# Designing a minibinder for a Lutimaribacter DUF4168 protein

The target is a DUF4168 domain-containing protein from Lutimaribacter, or possibly one domain of it.

Target sequence: MTFTPKLTATLTAIALGLATPVVAQQTQVPNIAADDVTDAQVDAFVKAAIAVEEVRGIYDPQIEAAQDDASRKELMDQANTEAMQAVVDVQGVTPAEYLAIGRAARGDETLNSRIMVEYRSMTGR

Starting binder sequence: SEEEAEEVIEELEEIAENGSPDARKEAKKLLKIFRKLIDNGLVTEKLIIFFQFQIILIYIFGNQ

Predicted structure:
């Protein structure tokens, strides 16, 4: 059984890019093989996800209450900036690695399970 | 980019069809918002990253 990965693939550049047509190619979330994700990276990823969740808890009510799409977009941009900063503050994972590990976990049940076990361990669930 | 935006839509649509009840509800809400931003020409790379962060959170919470 073979899942076709999304091989519309671009370079696995680490840089989070800009939305401009010519520069945006380096903005793709890099691919990482689920088997290459270490236990230390899972630990850092879960810490980052908890921090991102906290940021979203602050911003989600404001995003839902926004009166127009431009205001909503501004709130979402700010939430994203703070979520990125929260990931940067976690030792052992960059924002690009955070996104890459999240993508890999969607396609790999073993990695997803490793993340869930660690998440429950860290949150006492 | 438009390719990244299409990937976000595909991921949200998959969650909306195949996710847990809570994940489906959240994915449908995000999908509605994202489509409105597309229609108004407001989607940027930074905004796509916002939705990518949200998809990760749905997988973490939606698989519980």
């Amino acid at each position: 059984m073979t899942f076709t990965p999304k091989l519309t693939a671009t370079l696995t550049a680490i840089a989070l890019g800009l939305a401009t047509p010519v520069v945006a190619q380096q903005t793709q979330v890099p691919n990482i093989a689920a088997d290459d994700v270490t236990d230390a990276q899972v630990d850092a990823f879960v810490k980052a996800a908890i921090a991102v969740e906290e940021v979203r808890g602050i911003y989600d009510p404001q995003i839902e209450a926004a009166q127009d799409d431009a205001s909503r977009k501004e709130l979402m941009d700010q939430a994203n900036t703070e979520a990125m900063q929260a990931v940067v503050d976690v030792q052992g994972v960059t924002p690009a690695e955070y996104l890459a590990i999240g993508r890999a976990a969607r396609g790999d049940e073993t990695l997803n399970s490793r993340i869930m076990v660690e998440y429950r361990s860290m949150t006492g669930r | 980019s438009e390719e990244e935006a299409e990937e976000v839509i595909e991921e949200l649509e998959e969650i909306a069809e195949n996710g847990s009840p809570d994940a489906r509800k959240e994915a449908k809400k995000l999908l509605k918002i994202f489509r409105k931003l597309i229609d108004n020409g407001l989607v940027t790379e930074k905004l796509i990253i916002f939705f990518q962060f949200q998809i990760i959170l749905i997988y973490i919470f939606g698989n519980q």

Every structure and outcome here comes from computational prediction, and no affinity has been measured.

## The binder's third helix and the loop before it

Q: What happens in trial 1, with aspartate in place of the binder's Leu42, aspartate in place of Thr44 and threonine in place of Leu47?

A: Computed binding hardly changes, and the starting design stays. In the loop, Asp42 keeps leucine's contact with target Lys73 but loses Asp69, while position 44 goes from grazing the target to having no consistent partner. On helix 3, Thr47 trades contact with target Lys73 and Met76 for a hydrogen bond to Asn80. The binder shifts, and its Glu26 gains a salt bridge to target Arg56, so gains may be offsetting losses.

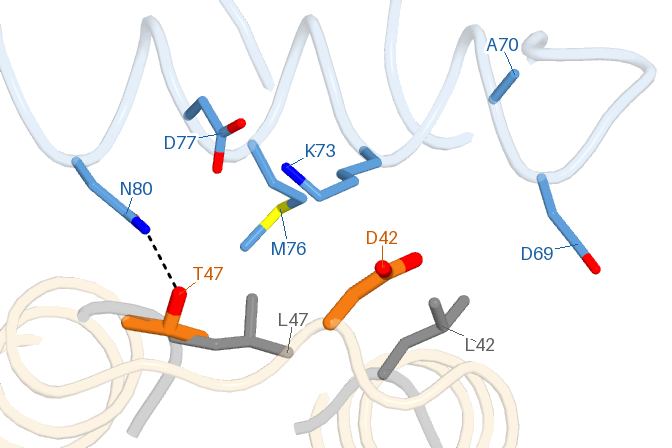
Threonine in place of Leu47 and aspartate in place of Leu42 near target Asp69, Lys73, Met76 and Asn80, with old side chains gray, new ones orange and target residues blue. Only one of the repeated predictions is pictured each time, with dashes for its possible hydrogen bonds; only those that persist from model to model count as bonds in the text.

Q: Trial 2 puts glutamine in place of the binder's Phe50. How does it fare?

A: The predicted effect is negative, so Phe50 stays. Its ring on helix 3 lies against target Arg56, Ile63, Met76 and Asn80, whereas the variant cannot be placed reliably. A slim, polar amide is probably a poor substitute for a broad ring on this partly oily surface.

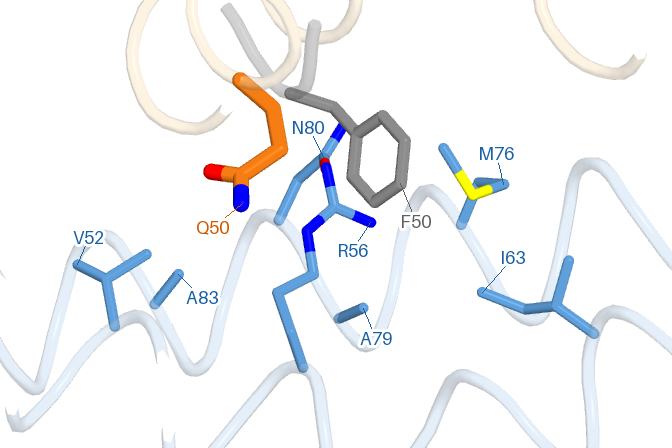
Glutamine in place of Phe50, with target Arg56, Ile63, Met76 and Asn80.

Q: What does tyrosine in place of the binder's Leu57 do in trial 3?

A: Predicted binding stays level, and the mutation is dropped. Leucine, on helix 3, touches target Val52, Glu53 and Arg56, and tyrosine keeps the latter two. As the binder shifts, its Phe53 reaches target Val87 but its Leu37 leaves Met76. The larger ring seems to fit without adding anything overall.

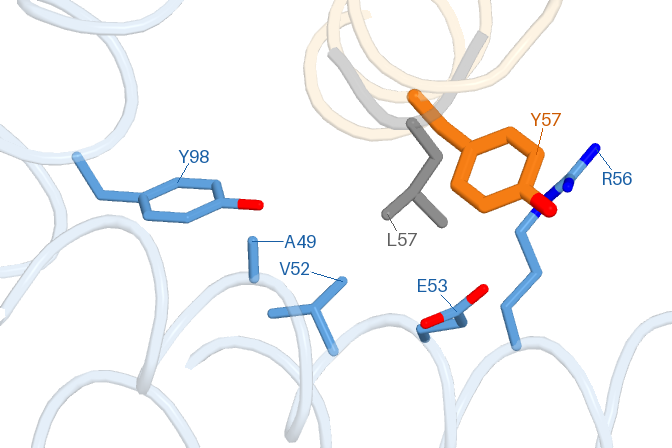
Tyrosine in place of Leu57, with target Val52, Glu53 and Arg56.

## The C-terminus and the body of the interface

Q: In trial 4, what comes of asparagine in place of the binder's Gln64?

A: There is no appreciable predicted effect, so glutamine remains. This terminal residue hydrogen-bonds to target Arg120, while the shorter asparagine only brushes Met116. A bond at a flexible, exposed chain end may be worth little, since water can supply the same interaction.

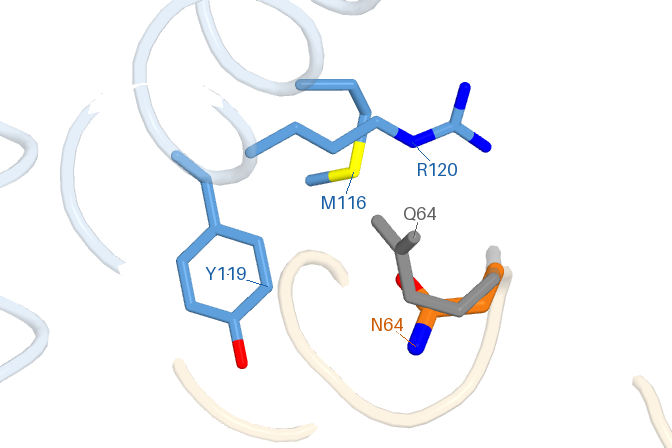
Asparagine in place of Gln64, with target Met116, Tyr119 and Arg120.

Q: Trial 5 gives the binder glutamate in place of Lys29, isoleucine in place of Phe50 and isoleucine in place of Phe53. What follows?

A: Computed binding goes down sharply, and the mutations are discarded. Lys29, on helix 2, forms a salt bridge with target Glu64, which glutamate would be expected to repel. Phe53 nestles among target Ala83, Met84, Tyr98 and Leu99, and both it and Phe50 give way to smaller, branched side chains. With no dependable model of the complex, any of these changes could be responsible.

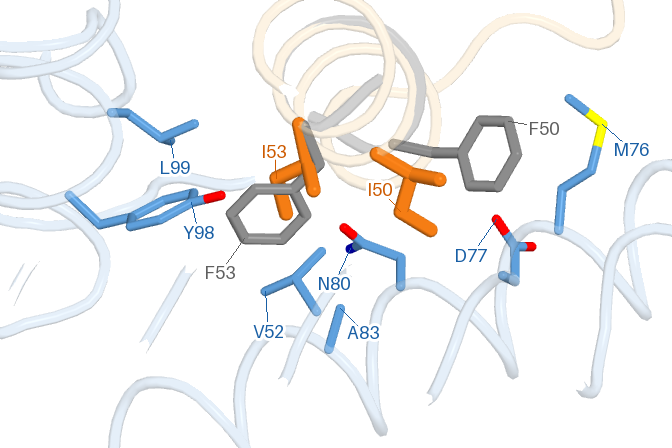
Isoleucine in place of both Phe53 and Phe50, laid onto the earlier design's pose, with target Met76, Asn80, Ala83, Tyr98 and Leu99.

Q: How does alanine in place of the binder's Leu42 perform in trial 6?

A: This is a poorer predicted binder with an uncertain placement, and Leu42 is kept. Leucine reaches from the loop to target Asp69 and Lys73. Aspartate still touches Lys73 and is tolerated alongside other mutations in trial 1, so the position may need reach more than oiliness, and a lone methyl group offers little.

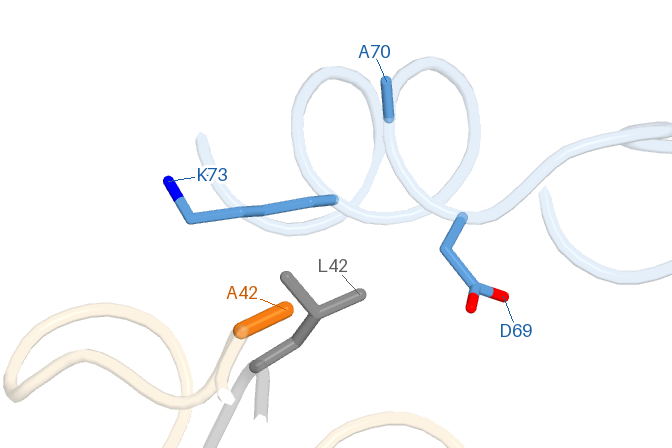
Alanine in place of Leu42, with target Asp69, Ala70 and Lys73.

Q: Trial 7 places glutamate in place of the binder's Gln54. What is the result?

A: The predicted effect is positive, making this the best design so far. Glutamine, on helix 3, rests against target Arg56 and hydrogen-bonds to it. Glutamate has nearly the same shape and keeps that contact, but its negative charge turns the bond into a salt bridge. The attraction apparently outweighs any repulsion from nearby target Asp60.

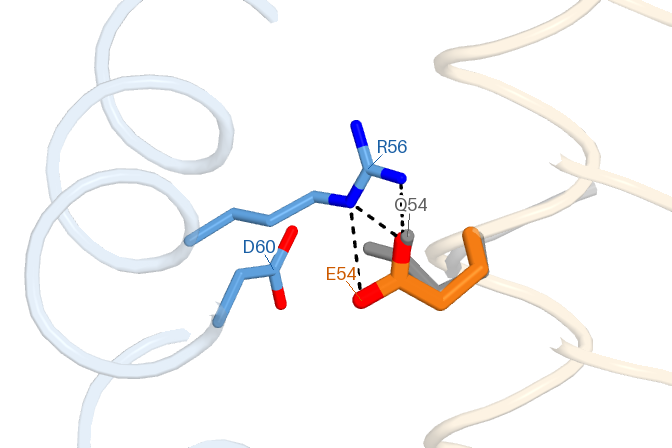
Glutamate in place of Gln54, with target Arg56 and Asp60.

Q: With Glu54 carried forward, what does asparagine in place of the binder's Gln64 do in trial 8?

A: Computed binding holds steady, and the mutation is not adopted. Here glutamine only skims target Met116 and Arg120, and asparagine has no lasting contact, so there seems little to lose.

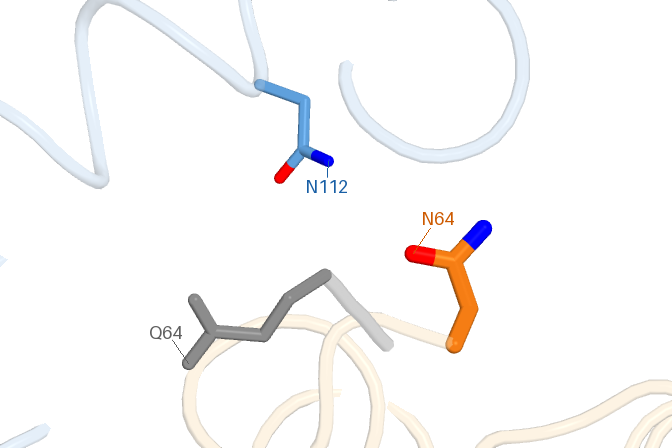
Asparagine in place of Gln64, with the old binder laid onto the new pose and target Asn112 drawn.

## Helix 3 and its neighboring helices

Q: What happens in trial 9, with arginine in place of the binder's Glu7, methionine in place of Leu47 and histidine in place of Phe50?

A: The variant is a much poorer predicted binder and is set aside. Glu7, on helix 1, lies at the fringe of target Arg106, where another positive charge could be unwelcome. Leu47 touches target Lys73 and Met76, and Phe50 now covers Ile63, Met76, Ala79 and Asn80. Histidine's smaller, polar ring may suit that patch badly, but no reliable arrangement emerges and the mutations cannot be judged separately.

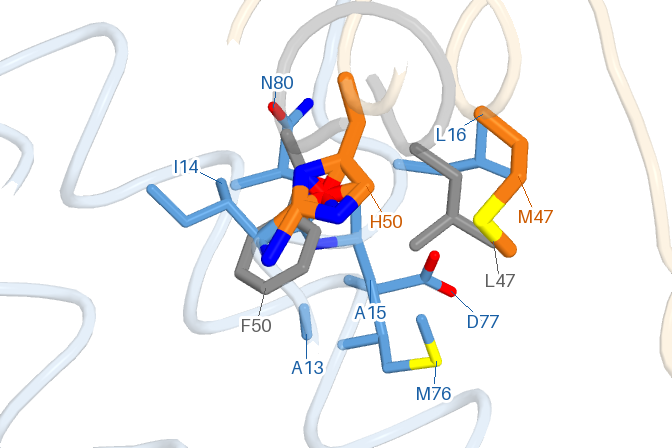
Histidine in place of Phe50 and methionine in place of Leu47, with target residues including Leu16, Met76, Asp77 and Asn80.

Q: Trial 10 gives the binder arginine in place of Asn40, alanine in place of Ile49 and threonine in place of Glu54. How does it do?

A: The predicted effect is strongly negative, and none is kept. On helix 2, Arg40 turns a hydrogen bond with target Asp69 into a salt bridge. On helix 3, Ala49 gives up isoleucine's contact with target Met84, and Thr54 meets Arg56 through a hydrogen bond instead of a salt bridge. The binder also shifts, drawing its Phe53 away from target Ala83. The losses along helix 3 plausibly outweigh the new charge pair, though their shares are unknown.

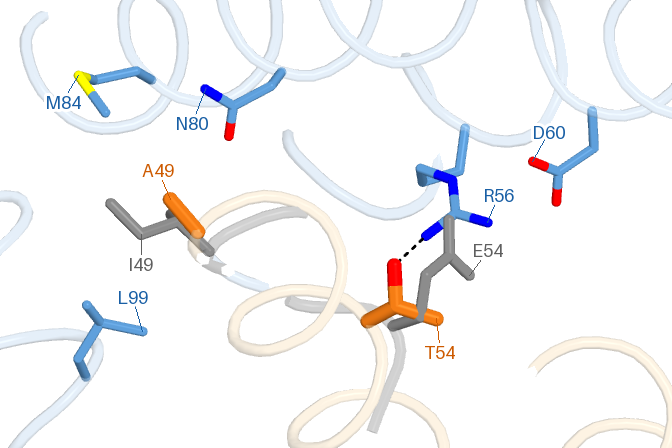
Threonine in place of Glu54 and alanine in place of Ile49, with target Arg56, Asp60, Asn80 and Met84.

Q: What is the effect of methionine in place of the binder's Ile56 in trial 11?

A: Computed binding goes down steeply, so Ile56 stays. It projects from helix 3 into a pocket of target Phe45, Tyr98, Leu99 and Gly102, and with methionine the binder's position becomes uncertain. Both side chains are hydrophobic, which suggests that the pocket favors isoleucine's compact, branched shape over a long, flexible one.

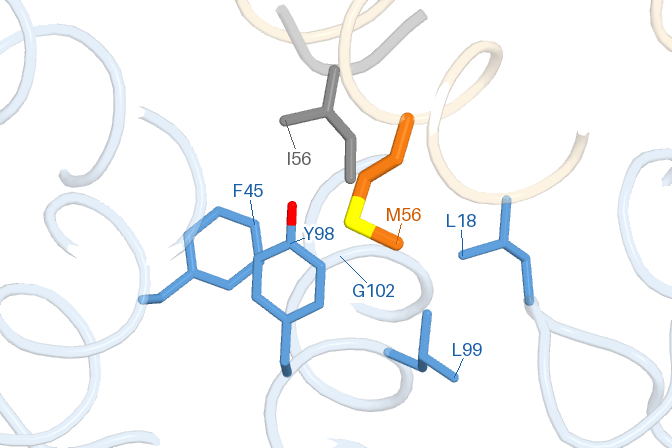
Methionine in place of Ile56, with target Phe45, Tyr98, Leu99 and Gly102.

Q: In trial 12 the binder has leucine in place of Phe50, tyrosine in place of Phe53 and isoleucine in place of Leu57. What follows?

A: This is a far poorer predicted binder, and it is dropped. Leu50 has less surface to offer target Met76 and Asn80, Tyr53 brings a hydroxyl to the largely nonpolar site by Met84 and Leu99, and Ile57 moves the branch of a side chain that touches Val52. These are only possible causes, since the complex is not modelled convincingly.

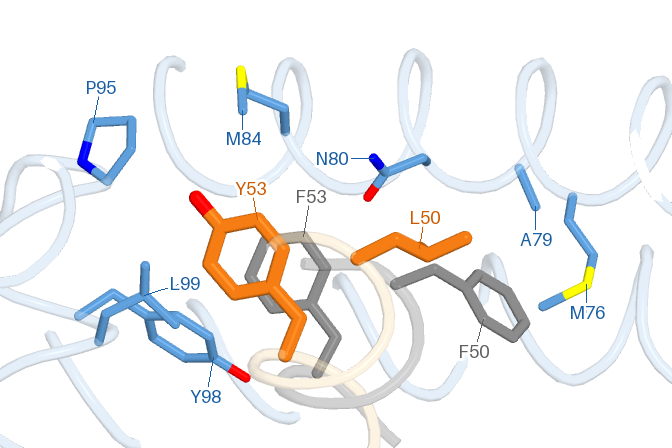
Tyrosine in place of Phe53 and leucine in place of Phe50, with target Met76, Asn80, Met84, Tyr98 and Leu99.

Q: How does methionine in place of the binder's Phe50 fare on its own in trial 13?

A: Computed binding goes down a long way, and phenylalanine remains. Its contacts with target Ile63, Met76, Ala79 and Asn80 give way to an unresolved fit. As neither polar glutamine nor oily methionine can stand in for it, a broad, rigid ring probably matters beyond hydrophobicity alone.

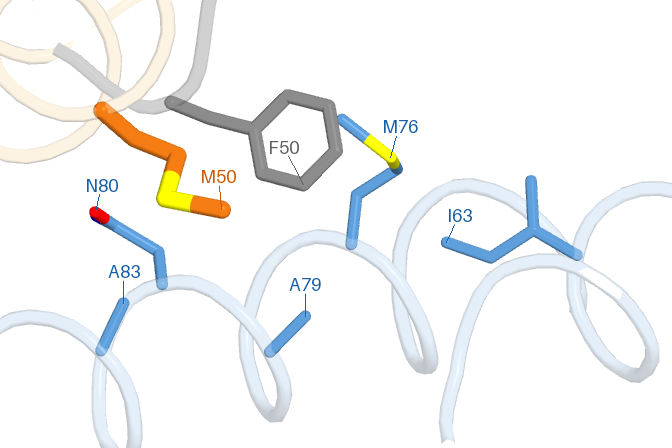
Methionine in place of Phe50, with target Ile63, Met76, Ala79, Asn80 and Ala83.

Q: Trial 14 gives the binder aspartate in place of Glu11, valine in place of Leu47 and tryptophan in place of Phe50. What is the result?

A: Computed binding goes up greatly, and all three mutations enter the best design so far. Asp11, on helix 1, preserves the salt bridge to target Arg106, and the smaller Val47 keeps Met76 while releasing Lys73. Trp50 leaves target Ile63 but retains Met76, Ala79 and Asn80 and extends to Val55, Arg56 and Ala83.

Elsewhere, the binder's Phe53 gains target Val52 and its Leu37 gains Asp69, while its Ile33 leaves Met76 and its Glu54 loses the salt bridge to Arg56. A larger ring filling the space between target helices is an appealing explanation, but tryptophan is never tested alone, so the credit belongs to the set.

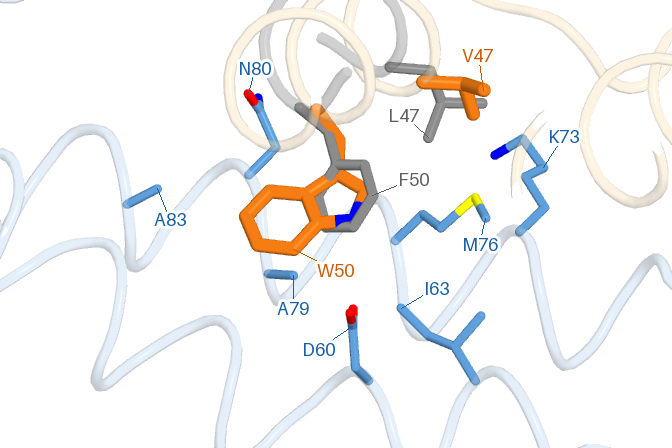
Tryptophan in place of Phe50 and valine in place of Leu47, with target Ile63, Lys73, Met76, Ala79, Asn80 and Ala83.

## The rim and the outer positions

Q: What does serine in place of the binder's Thr44 do in trial 15?

A: The predicted effect is neutral, and threonine stays. Both small hydroxyl side chains make only glancing contact from the loop with target Lys73 and Asp77, so threonine's extra methyl group probably contributes little.

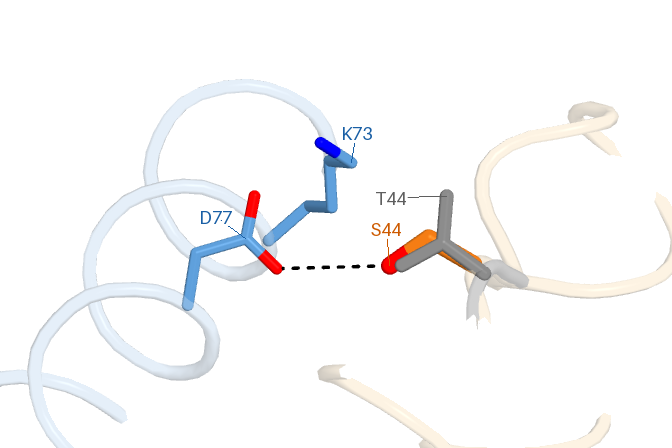
Serine in place of Thr44, with target Lys73 and Asp77.

Q: Trial 16 puts glutamine in place of the binder's Ile49. How does it compare?

A: It is about an equal predicted binder and is not retained. Isoleucine leans on target Asn80 and Met84, whereas glutamine hydrogen-bonds to Asn80. A polar bond seems able to make up for nonpolar contact at this spot on helix 3.

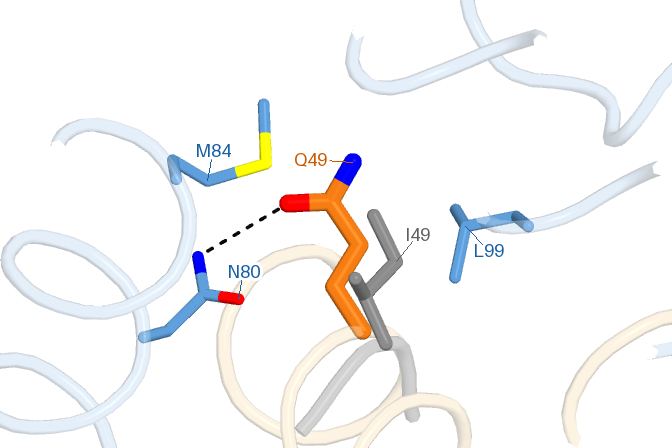
Glutamine in place of Ile49, with target Asn80, Met84 and Leu99.

Q: In the design carrying Trp50, what comes of asparagine in place of the binder's Gln64 in trial 17?

A: Computed binding is essentially unchanged, so glutamine stays. It now rests against target Tyr119, while asparagine finds no regular partner. The way this terminal residue changes partners between designs suggests it is no anchor.

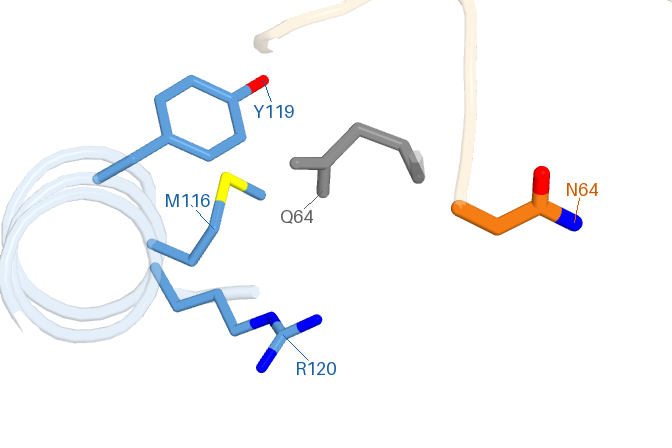
Asparagine in place of Gln64, with target Met116, Tyr119 and Arg120.

Q: Trial 18 gives the binder arginine in place of Lys29, arginine in place of Lys36 and asparagine in place of Gln64. What happens?

A: The predicted effect is negligible, and the best design so far stands. On helix 2, Arg29 maintains the salt bridge to target Glu64. Arg36 adds one to target Asp69 but also comes near the positive Arg72, which may cancel the benefit. Asn64 again loses target Tyr119.

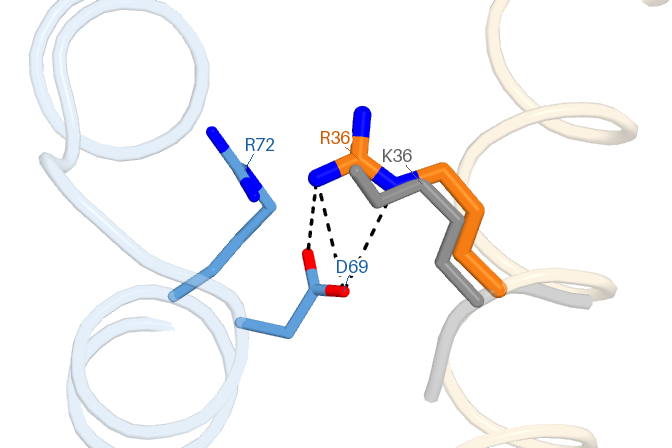
Arginine in place of Lys36, with target Asp69 and Arg72.

Q: What does alanine in place of the binder's Ile9 do in trial 19?

A: Predicted binding stays much the same, and Ile9 is kept. Neither side chain at this helix 1 position has a persistent contact with the target, which likely explains the indifference.

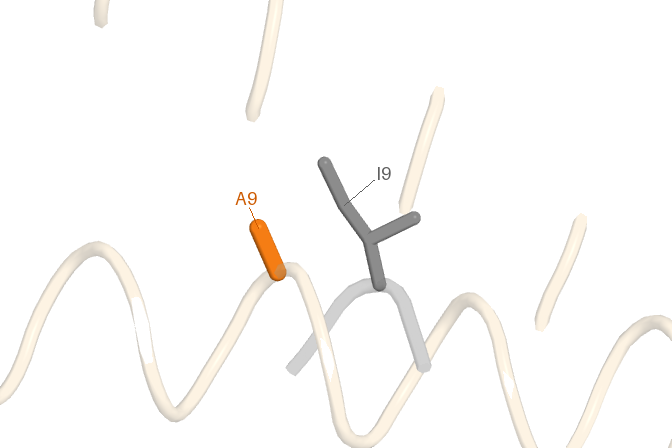
Alanine in place of Ile9, with no target residue close enough to be drawn.

## What the target wants from a binder

The best design overall comes from trial 14. It has aspartate in place of Glu11, valine in place of Leu47, tryptophan in place of Phe50 and glutamate in place of Gln54. It is a far better predicted binder than the start, with a confidently modelled interface.

Final binder sequence: SEEEAEEVIEDLEEIAENGSPDARKEAKKLLKIFRKLIDNGLVTEKVIIWFQFEIILIYIFGNQ

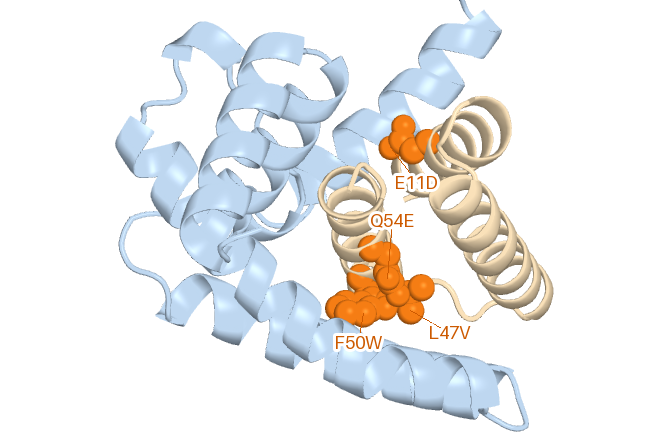
The whole final complex, with the target pale blue, the binder pale orange and the side chains that differ from the start as orange spheres.

The predictions favor a hydrophobic face on the binder's helix 3, with particular shapes along it. Position 50 wants a large aromatic ring against target Met76, Ala79 and Asn80, and the best design pairs tryptophan there with a small Val47. Position 56 prefers isoleucine to methionine in the pocket by target Phe45 and Tyr98. The binder's Phe53 lies against target Met84 and Leu99 and is prudent to keep, although it is only ever changed alongside other residues. Position 57 accepts leucine or tyrosine.

Around this face, the best design sets acidic binder residues 7, 11 and 54 by target Arg103, Arg106 and Arg56, and Lys29 by target Glu64. Of these, only glutamate at 54 is shown to help on its own, and its salt bridge does not survive in the final model. Binder positions 9, 44, 49 and 64 tolerate the single mutations tried, without predicted gain.

The predictions weigh against smaller or more flexible side chains at binder position 50, methionine at 56 and alanine at 42. They also suggest that an extra salt bridge at the rim is unlikely to repay lost contact along helix 3.